# Designing a nanobody against a VapC ribonuclease

The surface covered here is a patch of helices, loops and strand residues on a VapC toxin family PIN domain ribonuclease from unclassified Elusimicrobiota. It mixes aromatic and aliphatic side chains with polar and charged ones.

Target sequence, possibly one domain of the protein: MEIIFVDTSAMYAYFDKSDNEHAITISQIQEIQIPLVTTNYVIDETITLLARNLGTHLAYKIGTDLLNEYFAKIIRVSLDDEKNALEILHKYSDKKFSFTDCISFAIMEKMKIKSAFSFDEHFKQYGKFIIIP

Starting nanobody (VHH): QVQLQESGGGLVQPGGSLRLSCAASGSVSRGYVMGWYRQAPGKQRELVAAINSGGNTYYADSVKGRFTISRDNAKNTVYLQMNSLKPEDTAVYYCTANRLALGLTYWGQGTQVTVSS

Folding the sequences together gives this model.
């Protein structure tokens, strides 16, 4: 079964009308007929950004939908996944990946997910996935 | 399960207006992106307009400024207001509900819109 990983950049752009990538995200997501997945690390980062930029009332509403998996299924990151992500962080120390990026890469490799919906250049720099759009 | 029922199609003269409605069964007010597709004879089905649960909208370039999508969550209904209709808008219009996490899209049976003199 094919699935698409969605990262913080794309998830945030979907919910923030003022994001430069908002219009493209809405149009592209409507054409995806394949399930979306993400991690609890991405959810944390997204809700935190929503609260900071758009206020806690909107962040609560959107966070509730995210935690109910209305947008994407949430993969719960294990300790072993975190250790694997630390190895990626170490191996690519010159690339300035965030730990959340490394978690995403580790999860995608473990689950053999080939595609990511992301505007983050780090996903291209990692070089192992098809990047949508 | 979601079931979708379109209404409001018909024959209209160029420059006229129609309002399509799509009533949904089940709980579609949250977690679904609602949309309208159309398919003209001999053409591929195309996305016309979409609206997410937060009210954010998308329109195809061919209909921008003429069509407006809206949703009434209390009535579990989505609307497509079509103004300044042209013969090239002639198509079967399908309502959709898309649950993104599941990769599921539900389709209505379609309603015919015909724009001719």
């Amino acid at each position: 079964m094919e699935i698409i990983f969605v990262d913080t950049s794309a998830m945030y752009a979907y919910f923030d009308k003022s994001d430069n990538e908002h219009a493209i995200t809405i149009s592209q997501i409507q054409e995806i007929q394949i399930p979306l997945v993400t991690t609890n690390y991405v959810i944390d980062e997204t809700i935190t950004l929503l609260a900071r930029n758009l206020g806690t009332h909107l962040a609560y509403k959107i966070g509730t939908d995210l935690l109910n998996e209305y947008f994407a299924k949430i993969i719960r990151v294990s300790l072993d996944d975190e250790k694997n992500a630390l190895e990626i962080l170490h191996k690519y120390s010159d690339k300035k990946f965030s730990f959340t990026d490394c978690i995403s890469f580790a999860i995608m490799e473990k689950m053999k997910i080939k595609s990511a919906f992301s505007f983050d250049e780090h996903f291209k720099q990692y070089g192992k996935f098809i990047i949508i759009p | 399960q979601v079931q979708l029922q379109e209404s409001g199609g018909g024959l209209v003269q160029p420059g006229g207006s129609l309002r399509l409605s799509c009533a949904a069964s089940g709980s579609v007010s949250r977690g679904y992106v609602m949309g309208w597709y159309r398919q003209a004879p001999g053409k591929q089905r195309e996305l016309v307009a979409a609206i997410n649960s937060g009210g954010n909208t998308y329109y195809a370039d061919s209909v921008k400024g003429r069509f407006t999508i809206s949703r009434d969550n209390a009535k579990n209904t989505v609307y497509l207001q079509m103004n300044s209709l042209k013969p090239e808008d002639t198509a079967v219009y399908y309502c959709t509900a898309n649950r993104l996490a599941l990769g599921l899209t539900y389709w209505g049976q379609g309603t015919q819109v015909t724009v001719s003199s």

Every structure and every effect on binding described here is computed rather than measured. Numbering is sequential along each chain, not by an antibody scheme. Target residues are marked as such, and all others belong to the binder, whose recognition loops are CDR1, CDR2 and CDR3. Each variant is made from the incumbent, the best design so far, and compared with it.

## G103L and T105G

Q: What follows from G to L at position 103 and T to G at position 105, both in CDR3?

A: Predicted affinity falls, so the starting design stays. Neither design settles convincingly on the target, leaving no contacts to explain the difference.

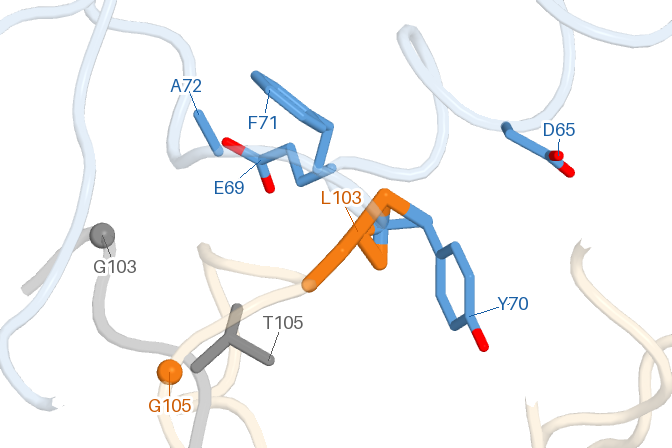
G103L and T105G near target D65, E69, Y70, F71 and A72, with the old binder laid onto the new pose (old side chains gray, new orange, target blue). The close-ups each come from a single predicted structure, whose polar contacts are dashed; the text follows the consensus of the predictions, so the two can differ.

## L100P

Q: How does L to P at position 100, in CDR3, fare?

A: Predicted affinity rises, and this variant becomes the incumbent. The binder now has a definite placement, with P100 resting against target I29, L36 and F71 and forming a backbone-to-backbone hydrogen bond with target L36. Proline restricts its own backbone, so it may hold the loop in a shape that suits this hydrophobic patch.

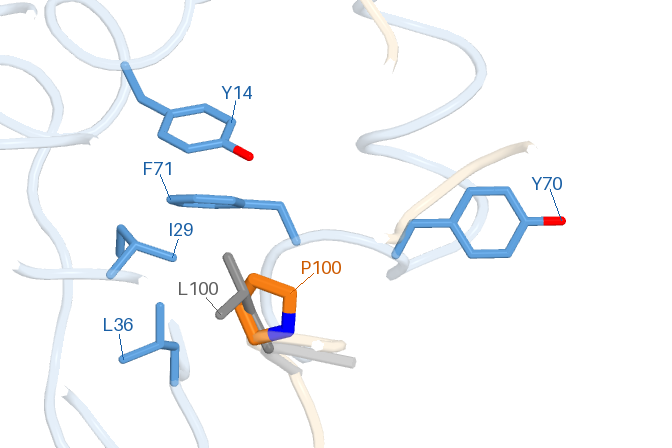
L100P beside target I29, L36 and F71.

## V33W and N56D

Q: What about V to W at position 33 in CDR1, with N to D at position 56 in CDR2?

A: Predicted affinity falls sharply, and both mutations are dropped. In the incumbent, V33 lies against target Y14 and Q30, and N56 against target H22. The variant has no reliable placement, perhaps because of tryptophan's bulk or aspartate's charge.

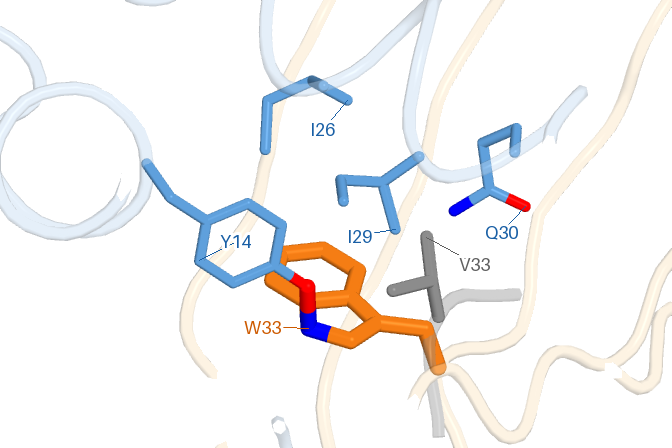
V33W among target Y14, I26, I29 and Q30.

## N56M, Y58F and G103S

Q: CDR2 takes N to M at position 56 and Y to F at position 58, while CDR3 takes G to S at position 103. What results?

A: A large fall in predicted affinity leaves the incumbent standing. Beforehand, N56 meets target H22, Y58 lies along target helix residues A23, I26 and S27, and G103 grazes the target loop from Q33 to P35. Afterwards the binder's position is uncertain, and no single mutation can be blamed.

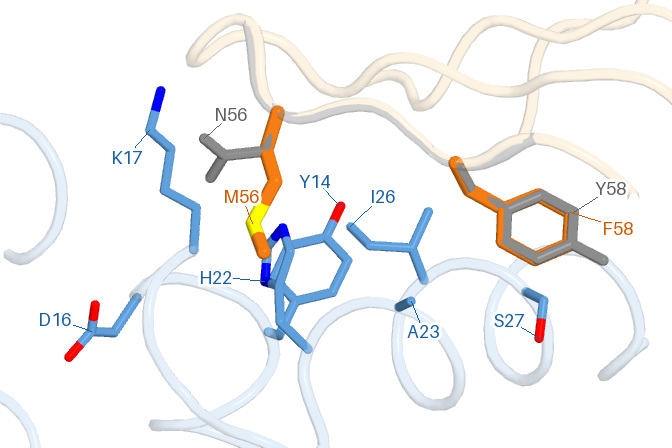
N56M and Y58F, laid onto the earlier pose, near target H22, A23, I26 and S27.

## M34F, N52E and R99N

Q: What happens with one mutation per CDR: M to F at position 34, N to E at position 52 and R to N at position 99?

A: Predicted affinity falls, and none is kept. Position 34 still just brushes target Q30. E52 sits closer to target Y14 and I26, and N98 gains contact with target Q30, but N99 gives up most of arginine's contact with target Y70. Placing a charge beside hydrophobic residues at position 52 is one possible cost.

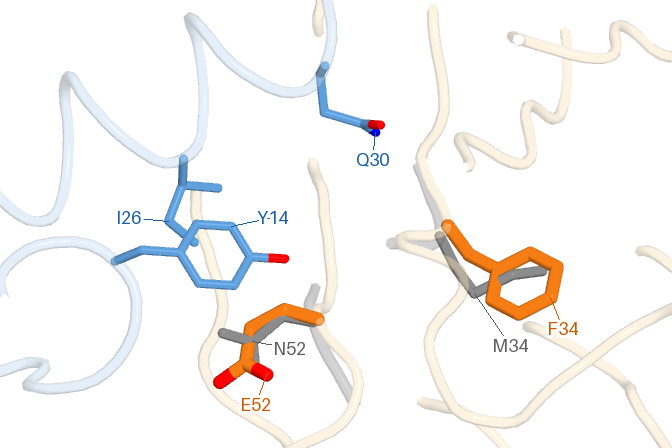
N52E and M34F with target Y14, I26 and Q30.

## N98M and A101V

Q: How does the design respond to N to M at position 98 and A to V at position 101, in CDR3?

A: Its predicted affinity falls, so the incumbent holds. M98 trades several light contacts for a firmer one with target I29. V101 keeps the backbone hydrogen bond to target F71 and adds contacts with target Y70 and K73. These additions do not explain the fall: touching more need not mean fitting better.

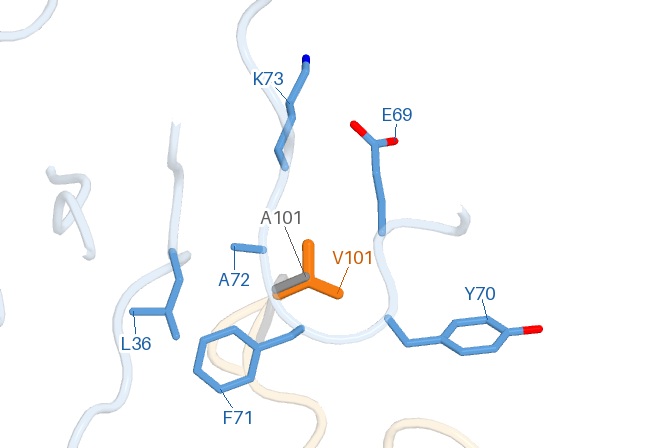
A101V beside target Y70, F71, A72 and K73.

## M34F and S53Q

Q: What comes of M to F at position 34 in CDR1, paired with S to Q at position 53 in CDR2?

A: Predicted affinity rises, and both mutations carry forward. Where S53 only skims target D65, the longer Q53 hydrogen-bonds to target Y14. Framework residue Y37 also gains contact with target Q30, which position 34 still hardly reaches. The new bond is a plausible cause, though the mutations are not separated.

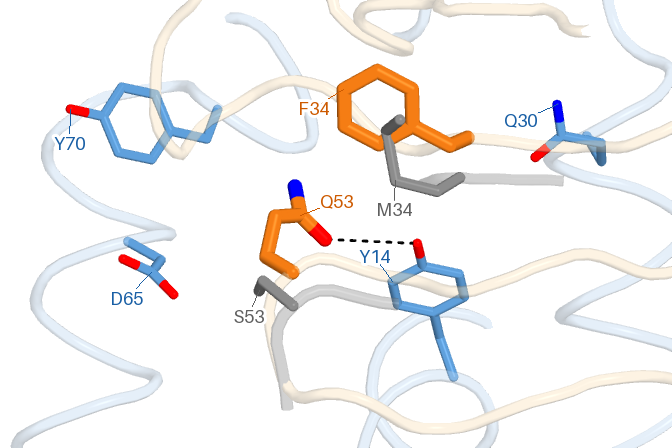
S53Q and M34F with target Y14, Q30, D65 and Y70.

## G31L and P100L

Q: What is the effect of G to L at position 31 in CDR1 and P to L at position 100 in CDR3?

A: Predicted affinity falls steeply, and the variant is discarded. L100 still meets target I29 and F71 but loses both the packing and the backbone bond with target L36, while L31 makes no lasting contact. R30 loses its salt bridge to target D65, and Q53 its bond to target Y14. New hydrogen bonds from R30 to target N68 and from Y32 to target D65 apparently do not compensate.

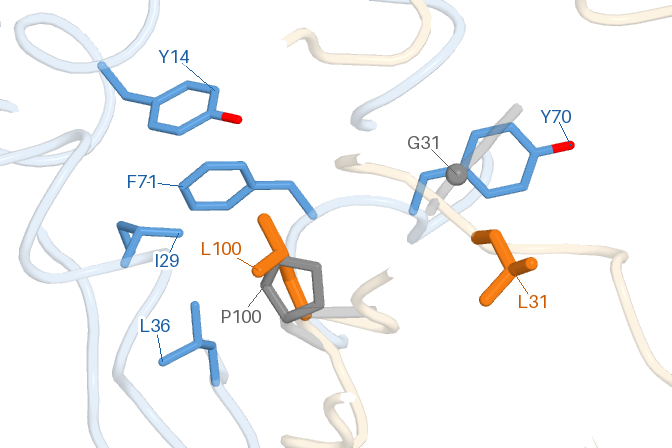
P100L and G31L near target I29, L36, Y70 and F71.

## N56D, N98W and A101Q

Q: Where do N to D at position 56 in CDR2, plus N to W at position 98 and A to Q at position 101 in CDR3, lead?

A: To a large fall in predicted affinity, so the incumbent stays. N56 against target H22, N98 near target I29 and Q30, and A101 against target F71 and A72 give way to an uncertain placement. Added bulk in CDR3 or the new charge could be responsible.

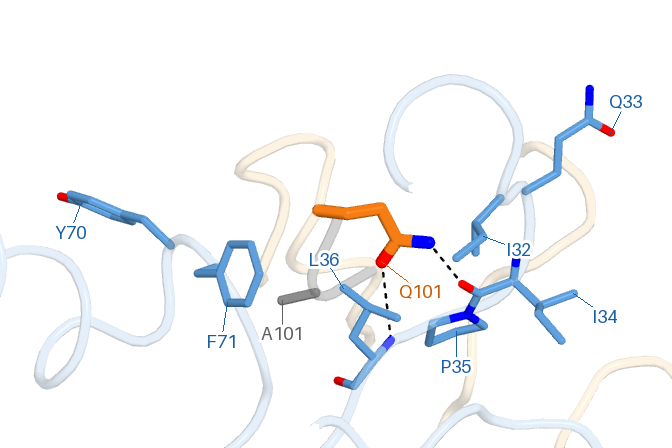
A101Q near target I34, P35, L36 and F71.

## G103T

Q: What does G to T at position 103, in CDR3, do alone?

A: Predicted affinity falls a long way, and glycine is retained. G103 lightly touches target Q33, I34 and P35, whereas T103 presses on target P35. The loop may need glycine's small size or its access to unusual backbone angles.

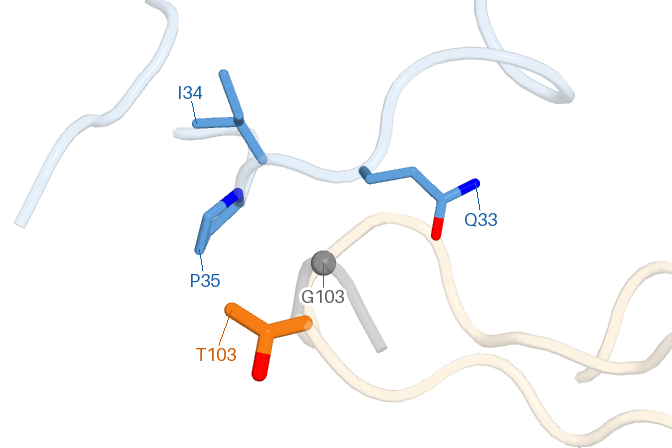
G103T beside target Q33, I34 and P35.

## F34M and R99N

Q: How about F to M at position 34 in CDR1, with R to N at position 99 in CDR3?

A: Predicted affinity falls, leaving the incumbent unchanged. Position 34 loses its faint contact with target Q30, and position 99 most of its contact with target Y70. Packing of A50 on target Q30 and of N52 on target I26 also disappears, suggesting a wider loosening.

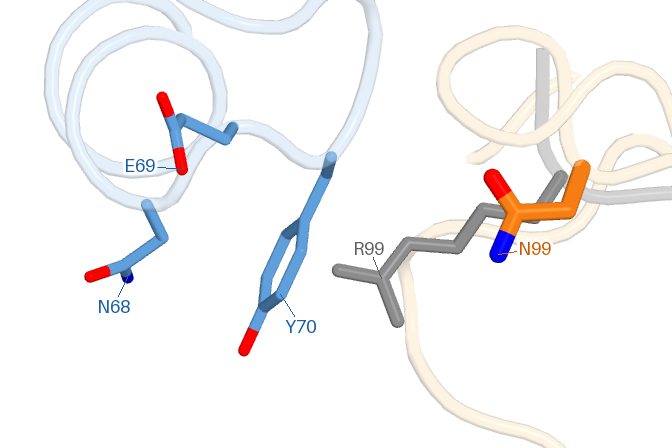
R99N near target N68, E69 and Y70.

## A101Y

Q: What does A to Y at position 101, in CDR3, do alone?

A: Predicted affinity falls heavily, so alanine stays. A101 tucks against target A72 while its backbone bonds to target F71. With tyrosine, no convincing placement remains, probably because the ring cannot fit where the backbones approach so closely.

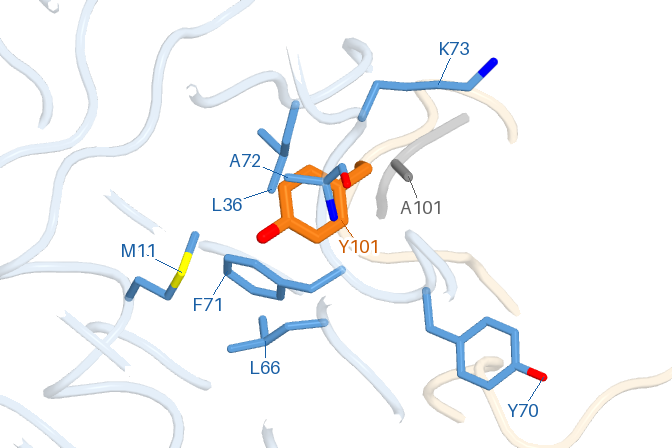
A101Y, laid onto the earlier pose, near target L36, F71 and A72.

## A101Y and G103S

Q: And if A to Y at position 101 comes with G to S at position 103?

A: Again predicted affinity falls sharply, and neither is adopted. The contacts with target F71, A72 and the nearby loop can no longer be modelled with confidence, so serine does not rescue the tyrosine.

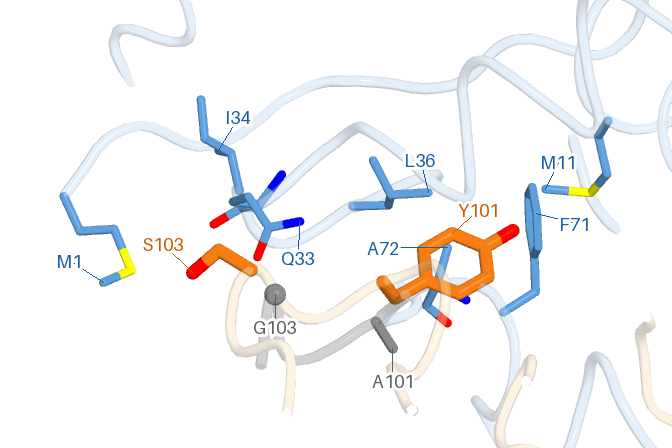
A101Y and G103S, laid onto the earlier pose, near target Q33, I34, F71 and A72.

## N52T and G54N

Q: What follows from N to T at position 52 and G to N at position 54, both in CDR2?

A: Predicted affinity rises, giving a new incumbent. T52 keeps the contacts with target Y14 and I26, which its methyl group may suit, and N54 just reaches target F15 and I62, where glycine makes no stable contact. Yet Y37 loses its packing on target Q30, and T96 its hydrogen bond to that residue, so contacts explain the gain only partly.

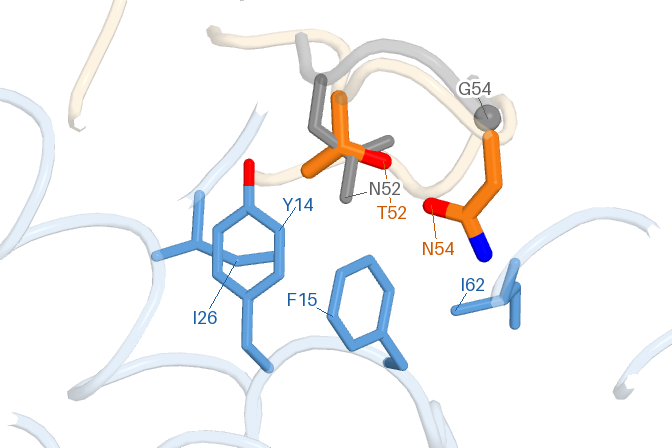
N52T and G54N with target Y14, F15, I26 and I62.

## Y32N, G55D and R99N

Q: What happens with Y to N at position 32, G to D at position 55 and R to N at position 99, one in each CDR?

A: All three carry forward, because predicted affinity rises. None of the new residues steadily touches the target, and R99's light contacts with target N68, E69 and Y70 vanish. The benefit may be indirect, since V33 gains packing on target Q30 and Q53 bonds to the backbone of target Y70. N99 also appears in two rejected variants, so its own effect is unclear.

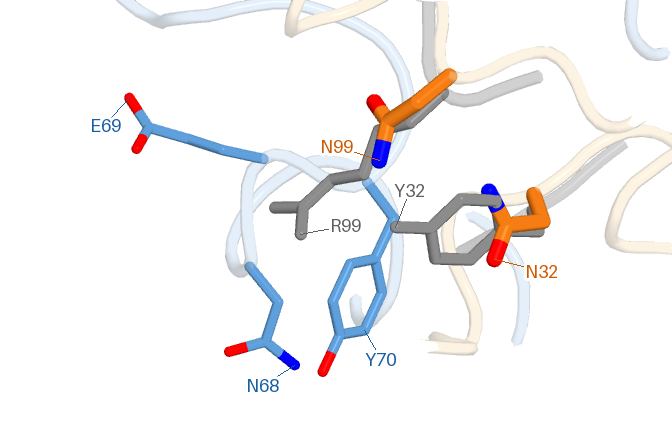
R99N and Y32N near target N68, E69 and Y70.

## Q53Y and G103M

Q: How do Q to Y at position 53 in CDR2 and G to M at position 103 in CDR3 fare?

A: Predicted affinity falls greatly, and the variant is set aside. It has no dependable placement. Replacing the glutamine that bonds to target Y14 and Y70 could account for this, as could replacing the glycine beside target P35.

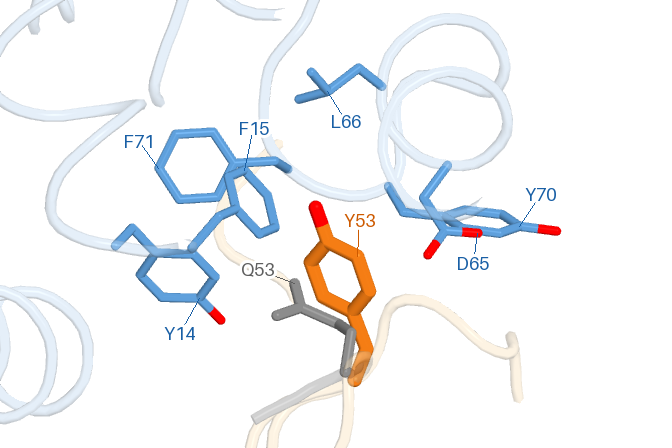
Q53Y among target Y14, F15, D65 and Y70.

## R30P and T52I

Q: What results from R to P at position 30 in CDR1 and T to I at position 52 in CDR2?

A: Predicted affinity falls, and the incumbent remains. P30 still meets target Y70 but cannot form arginine's salt bridge with target D65. I52 contacts target Y14 and I26 as threonine does, while neighbouring Q53 loses both hydrogen bonds. These losses seem to outweigh new contacts with target F15 and Q30.

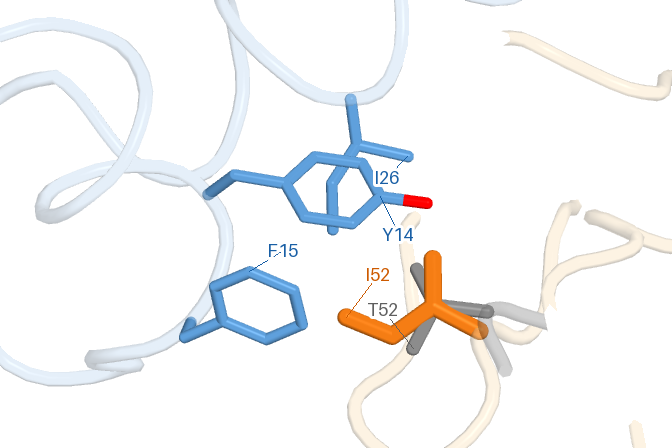
T52I beside target Y14, F15 and I26.

## The resulting design

The best design carries N32, F34, T52, Q53, N54, D55, N99 and P100. Its predicted affinity is far above that of the start, and its interface is modelled with confidence.

Final sequence: QVQLQESGGGLVQPGGSLRLSCAASGSVSRGNVFGWYRQAPGKQRELVAAITQNDNTYYADSVKGRFTISRDNAKNTVYLQMNSLKPEDTAVYYCTANNPALGLTYWGQGTQVTVSS

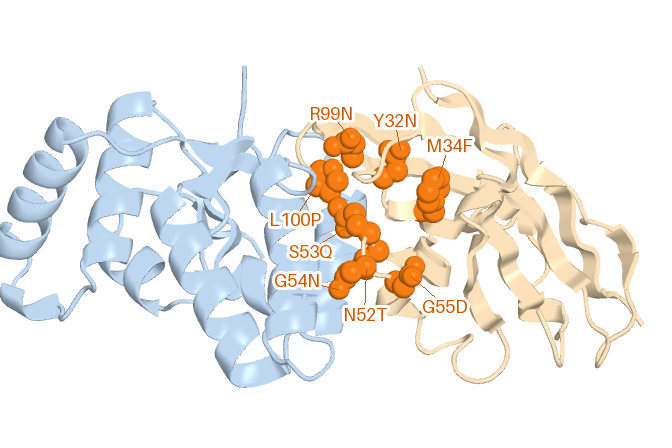
The whole complex, with the target pale blue, the binder pale orange and side chains that differ from the start as orange spheres.

## What this target wants

The predictions favor a compact CDR3 that pairs with the target's backbone: proline at position 100 against target L36, alanine at 101 against target F71, and glycine at 103. Single mutations support all three choices.

On less direct evidence, they favor threonine at 52 against target Y14 and I26, glutamine at 53 bonding to target Y14 and Y70, and a positive side chain at 30 facing target D65. N54, N56 and Y58 extend the modelled interface over target helices. V33, A50 and framework residues Y37 and L47 gather around target Q30, and T105 bonds to target Q33.

The predictions argue against replacing P100 or enlarging positions 101 and 103. More tentatively, since these changes come only in combinations, they disfavor bulk at 33 or 98, negative charge at 52 or 56, and mutations that cost R30 or Q53 their polar bonds.